User: The target is a zinc finger CGNR domain-containing protein from Actinomycetes: MLDACYTESGVQVAVDLANTLKPVKGEDSLETVEQLRDFLDDHPPAWPARPAPRLTRTDLAEVRALRAAVRAVLERASTDAAGTAALINDGLRRARATPALRHDRERWWTEVTADTDRCAAHLAVTTLSALASVIATLGPARLGVCAGQNCRGTFVDLSRNGSKQFCTRACAHRASVAAYRSRRSPR

The starting binder is this nanobody: QVQLVESGGGLVQPGGSLRLSCAASGFPFNYFAMNWVRQPPGKGLEWVSAISVSGRRTYYADSVEGRFTIIRDNDKKMVYLQMTSLKTEDTAVYYCARVLGGNDMDDPPEIPPEGQGTQVTVSS

In silico complex, binder last:
């Protein structure tokens, strides 16, 4: 029922949010309010009110909690159906998710919006509704974690075949090179 | 439907300049980061440049950094690639593409380019 472009954009927001934390390296690019502002500026569907007048440390803490939930959905969708559904449904309920009809000069489309002013609620609606749509239309196996050594990056596979195993082509290349070298080493 | 129309290519001598344009329609342009990718003769797609949704962040392949500039105009739904100091190695069909699904900004799209592309030929 959701617009395909809205869903594709919401998937990008979800994956980008989850990947602000790199758990293998312990790097975190969402530690300050300014980093949150930068994230929102590059994901406009997630925060439609512009400019966001004052983001607070409470906003940051709530978004970081959402990041953990979004990452759990991406990691567990194929192995924990009930837990995944609960995470999504609880997140959407807390955000007071509401259908919205949008239009511009070219077309009409549907989105989901939050019936609050909280930044984290708008991010929750954008990310979780998109992930729910992917799970319902393409299946939970489309959500994943990179198979690359020393990488726990998340991804969503929107390709026709649905066989993605790595978060980026760079990670896939590194794994291919490592596999080639391993086969050439006598043991 | 998503439409991306590239233009501005042509024949140019080494050291020359060109400005490529990409006109977008049929989707909410300001929802997506954008790429330029290129396909040299007989080769696969090669990532060239990316620009964030706001236009505040730009990224370039090592082979073009310092010579190419990516720009977007969200009001006009346009992406541009200003190319200077062109080399014969820059000969390719150039495409713009949306950044989709979990990709790093410097990773080529997995989905084939959506437009026809524009030919850039650098030769003496």
């Amino acid at each position: 029922m959701l617009d395909a472009c809205y869903t594709e954009s919401g998937v990008q927001v979800a994956v980008d949010l989850a990947n602000t934390l790199k758990p293998v390296k312990g790097e975190d690019s969402l530690e300050t309010v300014e980093q949150l502002r930068d994230f929102l500026d590059d994901h406009p569907p997630a925060w439609p009110a512009r400019p966001a007048p004052r983001l607070t440390r409470t906003d940051l803490a709530e978004v970081r909690a959402l990041r953990a939930a979004v990452r759990a959905v991406l990691e567990r969708a194929s192995t924990d159906a009930a837990g995944t559904a609960a995470l999504i449904n609880d997140g959407l309920r807390r955000a007071r998710a509401t259908p919205a009809l949008r239009h511009d000069r070219e077309r009409w489309w549907t989105e989901v919006t939050a019936d609050t002013d909280r930044c984290a609620a708008h991010l929750a609606v954008t990310t979780l509704s998109a992930l729910a749509s992917v799970i319902a239309t393409l299946g939970p196996a489309r959500l994943g974690v990179c198979a690359g050594q020393n990488c726990r990056g998340t991804f969503v596979d929107l390709s026709r075949n649905g066989s993605k195993q790595f978060c980026t082509r760079a990670c896939a290349h590194r794994a291919s090179v490592a596999a080639y070298r391993s086969r050439r080493s006598p043991r | 439907q998503v439409q991306l129309v590239e233009s501005g290519g042509g024949l140019v001598q080494p050291g020359g300049s060109l400005r490529l344009s990409c006109a977008a329609s049929g989707f909410p342009f300001n929802y997506f980061a954008m790429n330029w990718v290129r396909q040299p003769p007989g080769k696969g797609l090669e990532w060239v440049s990316a620009i964030s949704v706001s236009g505040r962040r730009t990224y370039y392949a090592d082979s073009v950094e310092g010579r190419f500039t990516i720009i977007r105009d969200n009001d006009k739904k346009m992406v541009y690639l200003q190319m200077t100091s062109l080399k014969t190695e820059d000969t390719a069909v150039y495409y713009c593409a949306r950044v989709l699904g979990g990709n790093d900004m410097d990773d080529p799209p997995e989905i084939p380019p959506e437009g026809q592309g524009t030919q850039v030929t650098v030769s003496s």

Where does it sit?

Model: On a largely helical surface. Binder residues 52 to 57 face the target's acidic D38, D41 and D42. Binder Y31, F32 and R98 meet the helix carrying target C5, E8 and S9, while binder residues 107 to 109 lie by target T168 and R169. Numbering is sequential along each chain, not an antibody scheme. All structures and binding outcomes here are computed, not measured. Each candidate is compared with its parent, the best design so far.

User: Binder R98 forms a salt bridge with target E8, G102's backbone hydrogen-bonds to target Q12, and E110 pairs with target K164 near target D157. Do R98K, G102N and E110I together make a weaker binder?

Model: Yes, it is predicted to be weaker, so the parent stays. No reliable pose emerges. Disturbed salt bridges may contribute, but no single substitution can be blamed.

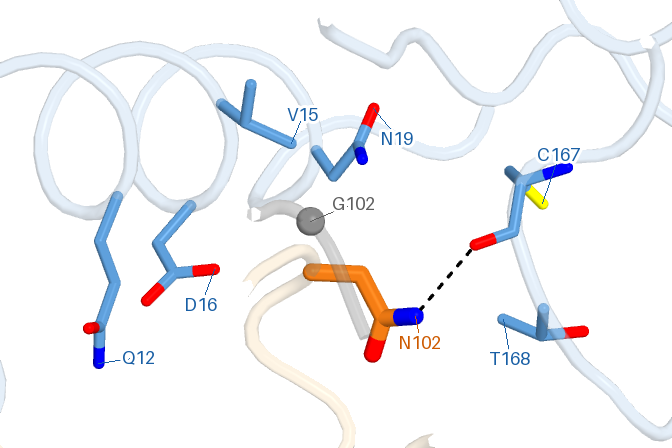
G102N near target Q12, V15 and D16, with the old side chain gray, the new one orange and target residues blue. The close-ups each come from a single predicted structure, whose polar contacts are dashed; the text follows the consensus of the predictions, so the two can differ.

User: Binder R57 forms salt bridges with target D38 and D42. Is the R57K candidate predicted to bind more strongly?

Model: Yes, it appears to, and it becomes the parent. K57 pairs with target D42 alone. Lysine's compact charged tip may fit better here, though the contacts do not explain the gain.

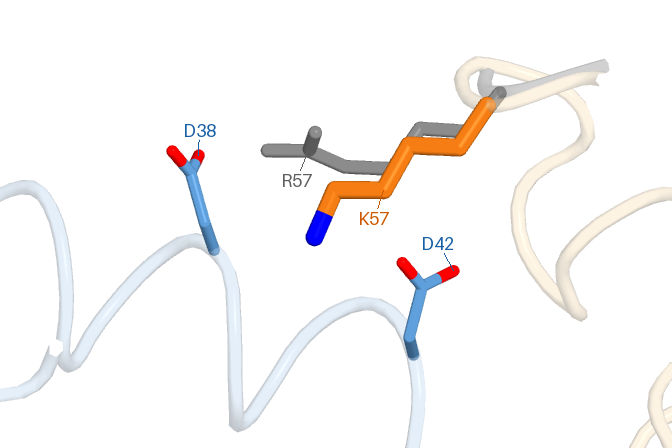
R57K beside target D38 and D42.

User: Binder G101 just grazes target Q12. Does G101P outperform the parent at binding?

Model: No, it is predicted to underperform. The proline rests against target E8, V11 and L158, but binder F32 loses its contact with target S9. The rigid ring may restrict the loop and unsettle nearby packing.

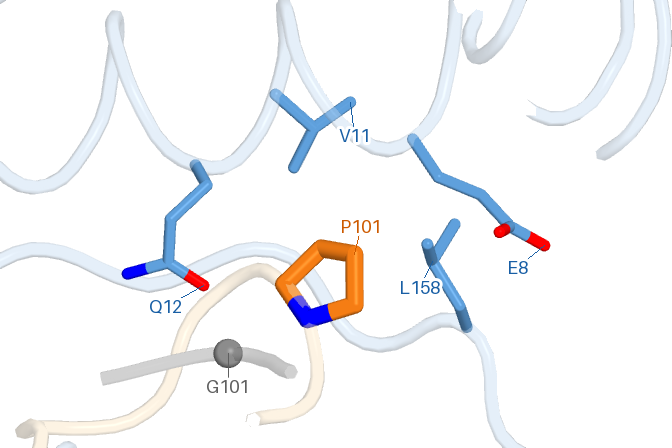
G101P with target E8, V11, Q12 and L158.

User: Binder D106 has no lasting contact with the target. Does D106K weaken binding?

Model: No, predicted binding is stronger, and D106K is carried forward. K106 also lacks a steady partner, and binder E110 sits close to the like-charged target D157, so contacts offer no explanation. A more positive binder may simply suit this acidic site.

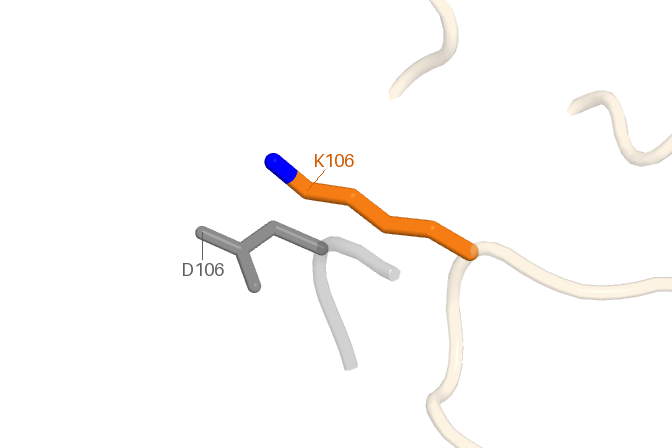
D106K, with the old binder laid onto the new pose and no target residue near enough to draw.

User: Binder F27 brushes target C5 and R107, L100 rests on target E8, and P108 on target R169. Is the candidate with F27E, L100D and P108W predicted to bind more strongly?

Model: No, it appears to bind far more weakly, and the pose shifts. E27 has no stable contact, D100 moves to target T168 and R169, and W108 only skims target A170. New contacts form elsewhere, but binder G26 and Y31 lose their hydrogen bonds. Repulsion between D100 and target E8 could contribute, as could tryptophan's bulk.

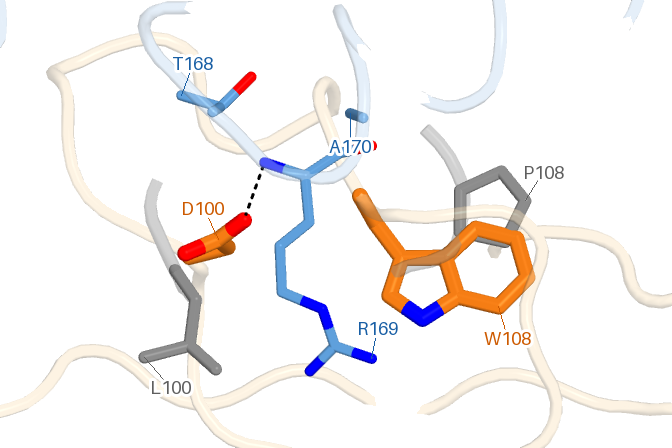
L100D and P108W near target T168, R169 and A170, with the old binder laid onto the new pose.

User: With binder L100 lying against target E8, does L100I alone outperform the parent?

Model: No, they are predicted to perform alike, so the parent keeps leucine. Isoleucine also lies against target E8, suggesting that either aliphatic shape fits.

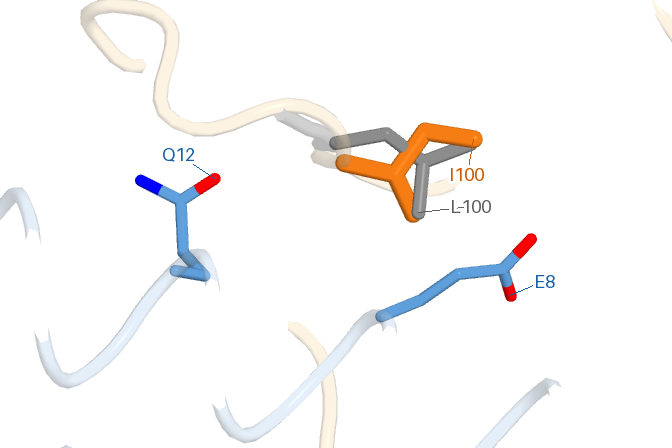
L100I beside target E8 and Q12.

User: Binder S54 hydrogen-bonds to target D42, R56 pairs with target D38 and D41, and V99 lightly touches target Q12. Do S54Y, R56Y and V99Y make a weaker binder?

Model: Yes, far weaker in the prediction. Y54 meets target D41, P44 and R50, Y56 meets target D41, and Y99 meets target Q12. The polar bonds from positions 54 and 56 vanish, as does binder V53's backbone bond to target D42. Aromatic packing and new contacts elsewhere probably cannot replace that network.

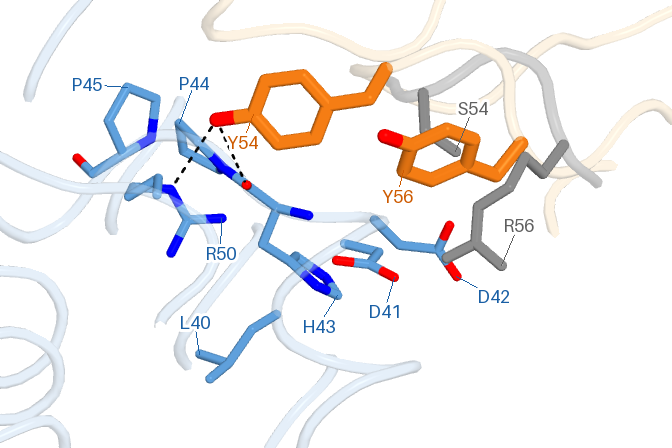
S54Y and R56Y near target D41, D42, P44 and R50.

User: Along with those contacts of R56 and V99, binder I111 grazes target L158. Is the candidate with R56G, V99E and I111W predicted to bind more strongly?

Model: No, it appears far weaker, and has no dependable pose. Removing a positive charge and adding a negative one may be costly at an acidic site, although the tryptophan could also be responsible.

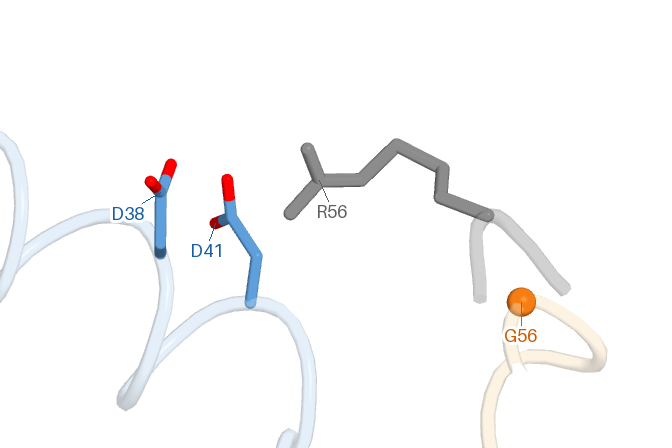
R56G beside target D38 and D41.

User: Does R56K, at the binder position bridging target D38 and D41, outperform the parent?

Model: No, their computed binding is alike, and arginine stays. Lysine preserves both salt bridges, and binder S54 gains contact with target D41. The charge seems to matter more than which residue supplies it.

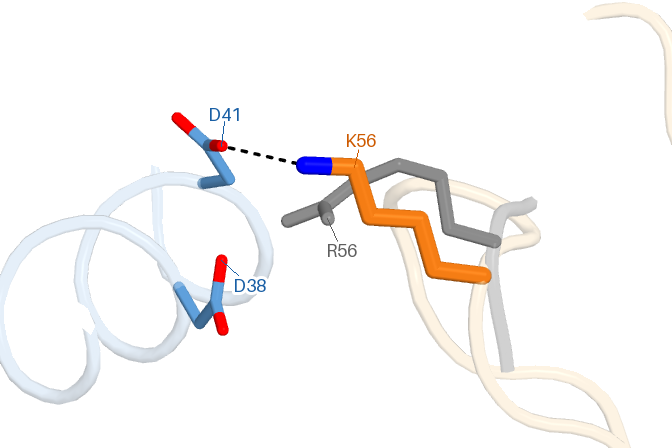
R56K beside target D38 and D41.

User: Binder L100 contacts target E8, and P108 contacts target R169. D107 lies against target T168 and R169, bonding to the latter's backbone. Do L100I, D107E and P108V weaken binding?

Model: No, they are predicted to strengthen it, and all three enter the parent. I100 still meets target E8. E107 keeps aspartate's contacts and adds a hydrogen bond to the backbone of target A170, while V108's backbone bonds to target R169. Glutamate reaches farther, and valine has a backbone NH that proline lacks. Since L100I alone is neutral, the gain probably involves the other two, whose effects cannot be separated.

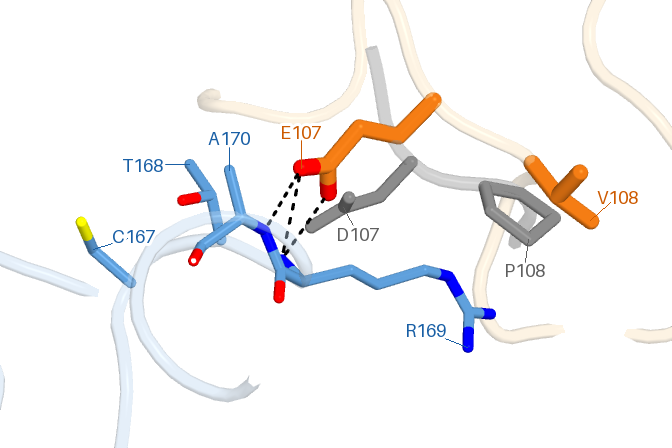
D107E and P108V with target C167, T168, R169 and A170.

User: Binder S54 bonds to target D42 through both backbone and side chain. Is S54H predicted to bind more strongly?

Model: No, it appears to bind more weakly. Histidine contacts target D41 and bonds to the backbone of target H43 instead. Binder V53 loses its bond to target D42, and R56 its bridge to target D38. A small hydroxyl side chain probably lets this loop sit snugly.

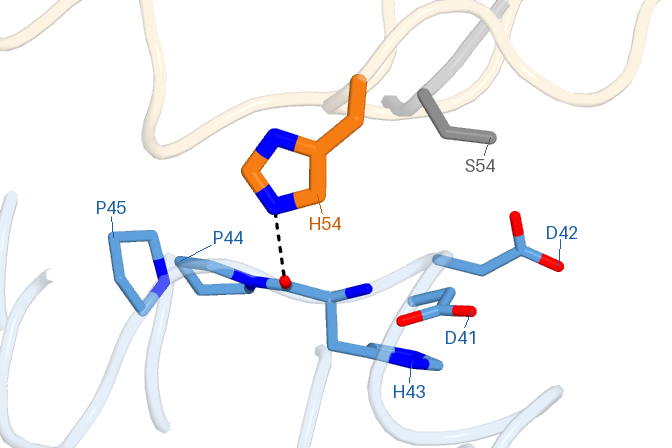
S54H near target D41, D42 and H43.

User: Binder Y31 rests on target S9 and P45 and hydrogen-bonds to target E111. R98 pairs with target E8, and G102 skims target Q12 and V15. Does the candidate with Y31F, R98S and G102K outperform the parent?

Model: No, it is predicted to underperform by a wide margin, with no trustworthy pose. Losing both tyrosine's hydroxyl and arginine's charge plausibly removes polar anchors, but lysine's part is unknown.

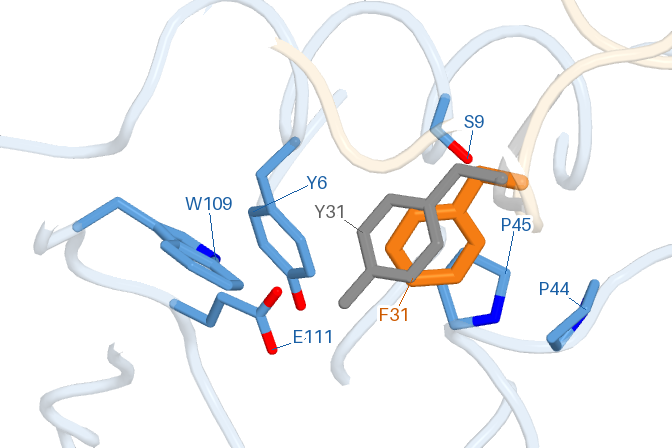
Y31F near target S9, P45 and E111, with the candidate laid onto the parent's pose.

User: Binder F32 sits against target C5, E8 and S9, S54 bonds to target D42, and N103 brushes target C167. Do F32P, S54D and N103Y make a weaker binder?

Model: Yes, it is expected to be much weaker, and it cannot be placed with confidence. Proline removes an aromatic surface and aspartate may repel target D42, though none of the three substitutions is tested alone.

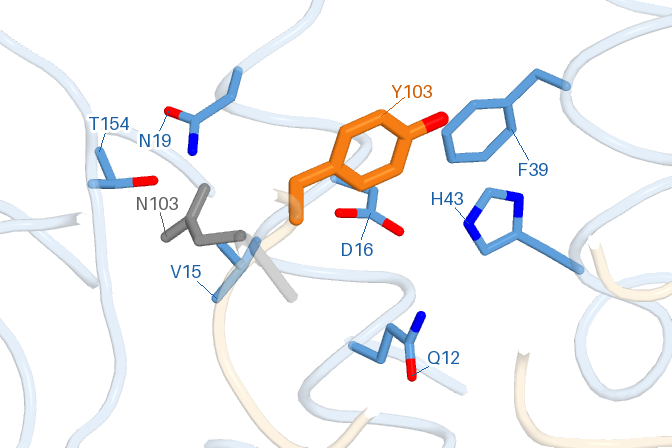
N103Y near target Q12, V15, D16 and N19, with the candidate laid onto the parent's pose.

User: Binder G26's backbone hydrogen-bonds to target E106. Is G26S predicted to bind more strongly?

Model: No, it appears comparable, so glycine stays. Serine keeps the bond, presumably because it needs only the backbone. Binder R56 loses its bridge to target D38 without evident cost.

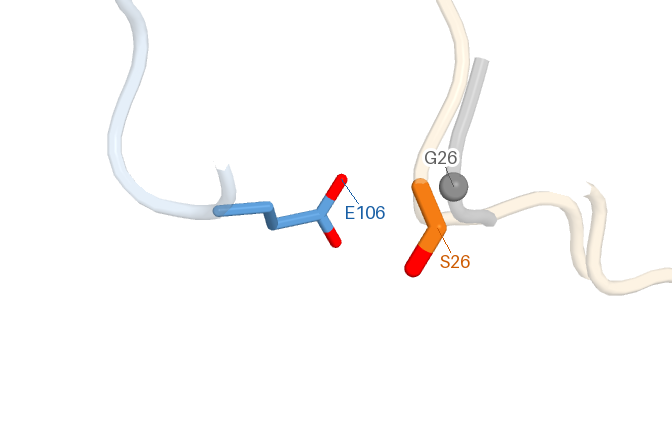
G26S beside target E106.

User: Binder S52 hydrogen-bonds to target D42, R56 bridges target D38 and D41, and I100 lies against target E8. Does the candidate with S52T, R56Q and I100R outperform the parent?

Model: No, it underperforms in the prediction. R100 gains a salt bridge to target E8, but T52 merely rests against target D42, and Q56 hardly reaches target D41. Binder V53 and S54 also lose their bonds to target D42. Those losses probably outweigh the new pairing.

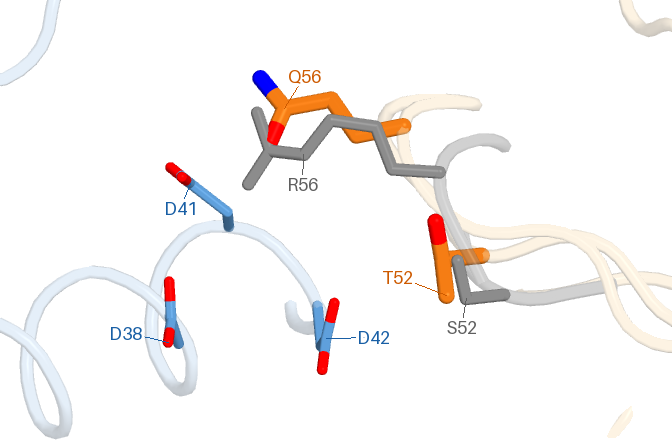
R56Q and S52T with target D38, D41 and D42.

User: Which design ranks best overall?

Model: The one carrying R57K, L100I, D106K, D107E and P108V. Its predicted binding is far better than the starting design's, and its interface is modelled with confidence. Its sequence is: QVQLVESGGGLVQPGGSLRLSCAASGFPFNYFAMNWVRQPPGKGLEWVSAISVSGRKTYYADSVEGRFTIIRDNDKKMVYLQMTSLKTEDTAVYYCARVIGGNDMKEVPEIPPEGQGTQVTVSS

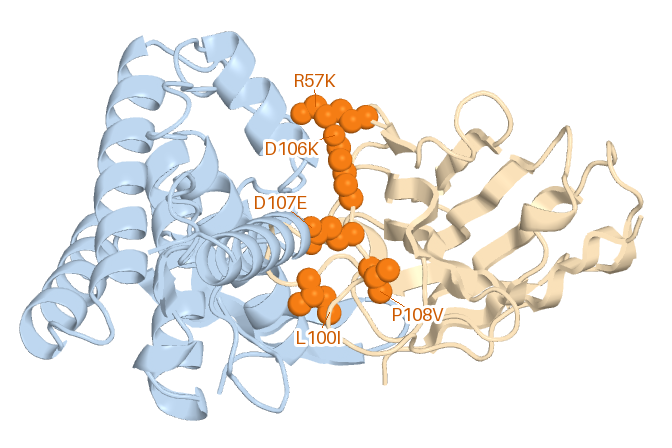
The final complex, with the target pale blue, the binder pale orange and side chains that differ from the start as orange spheres.

User: What does this target want from a binder?

Model: Facing target D38, D41 and D42, the predictions favor small hydrogen-bonding serines at binder 52 and 54, a positive charge at 56, and lysine at 57. Around target E8 and S9, they favor keeping aromatic Y31 and F32 and basic R98, though that evidence comes from combined substitutions. Leucine or isoleucine suits binder 100.

Along target T168 to A170, they favor E107 with V108, a pair making hydrogen bonds that involve the backbone. Lysine is preferred to aspartate at binder 106, even without a steady contact.

They disfavor proline at binder 101, bulky rings at 54, and combinations that strip the charge from 56 or trade the hydrogen bonds to target D42 for packing.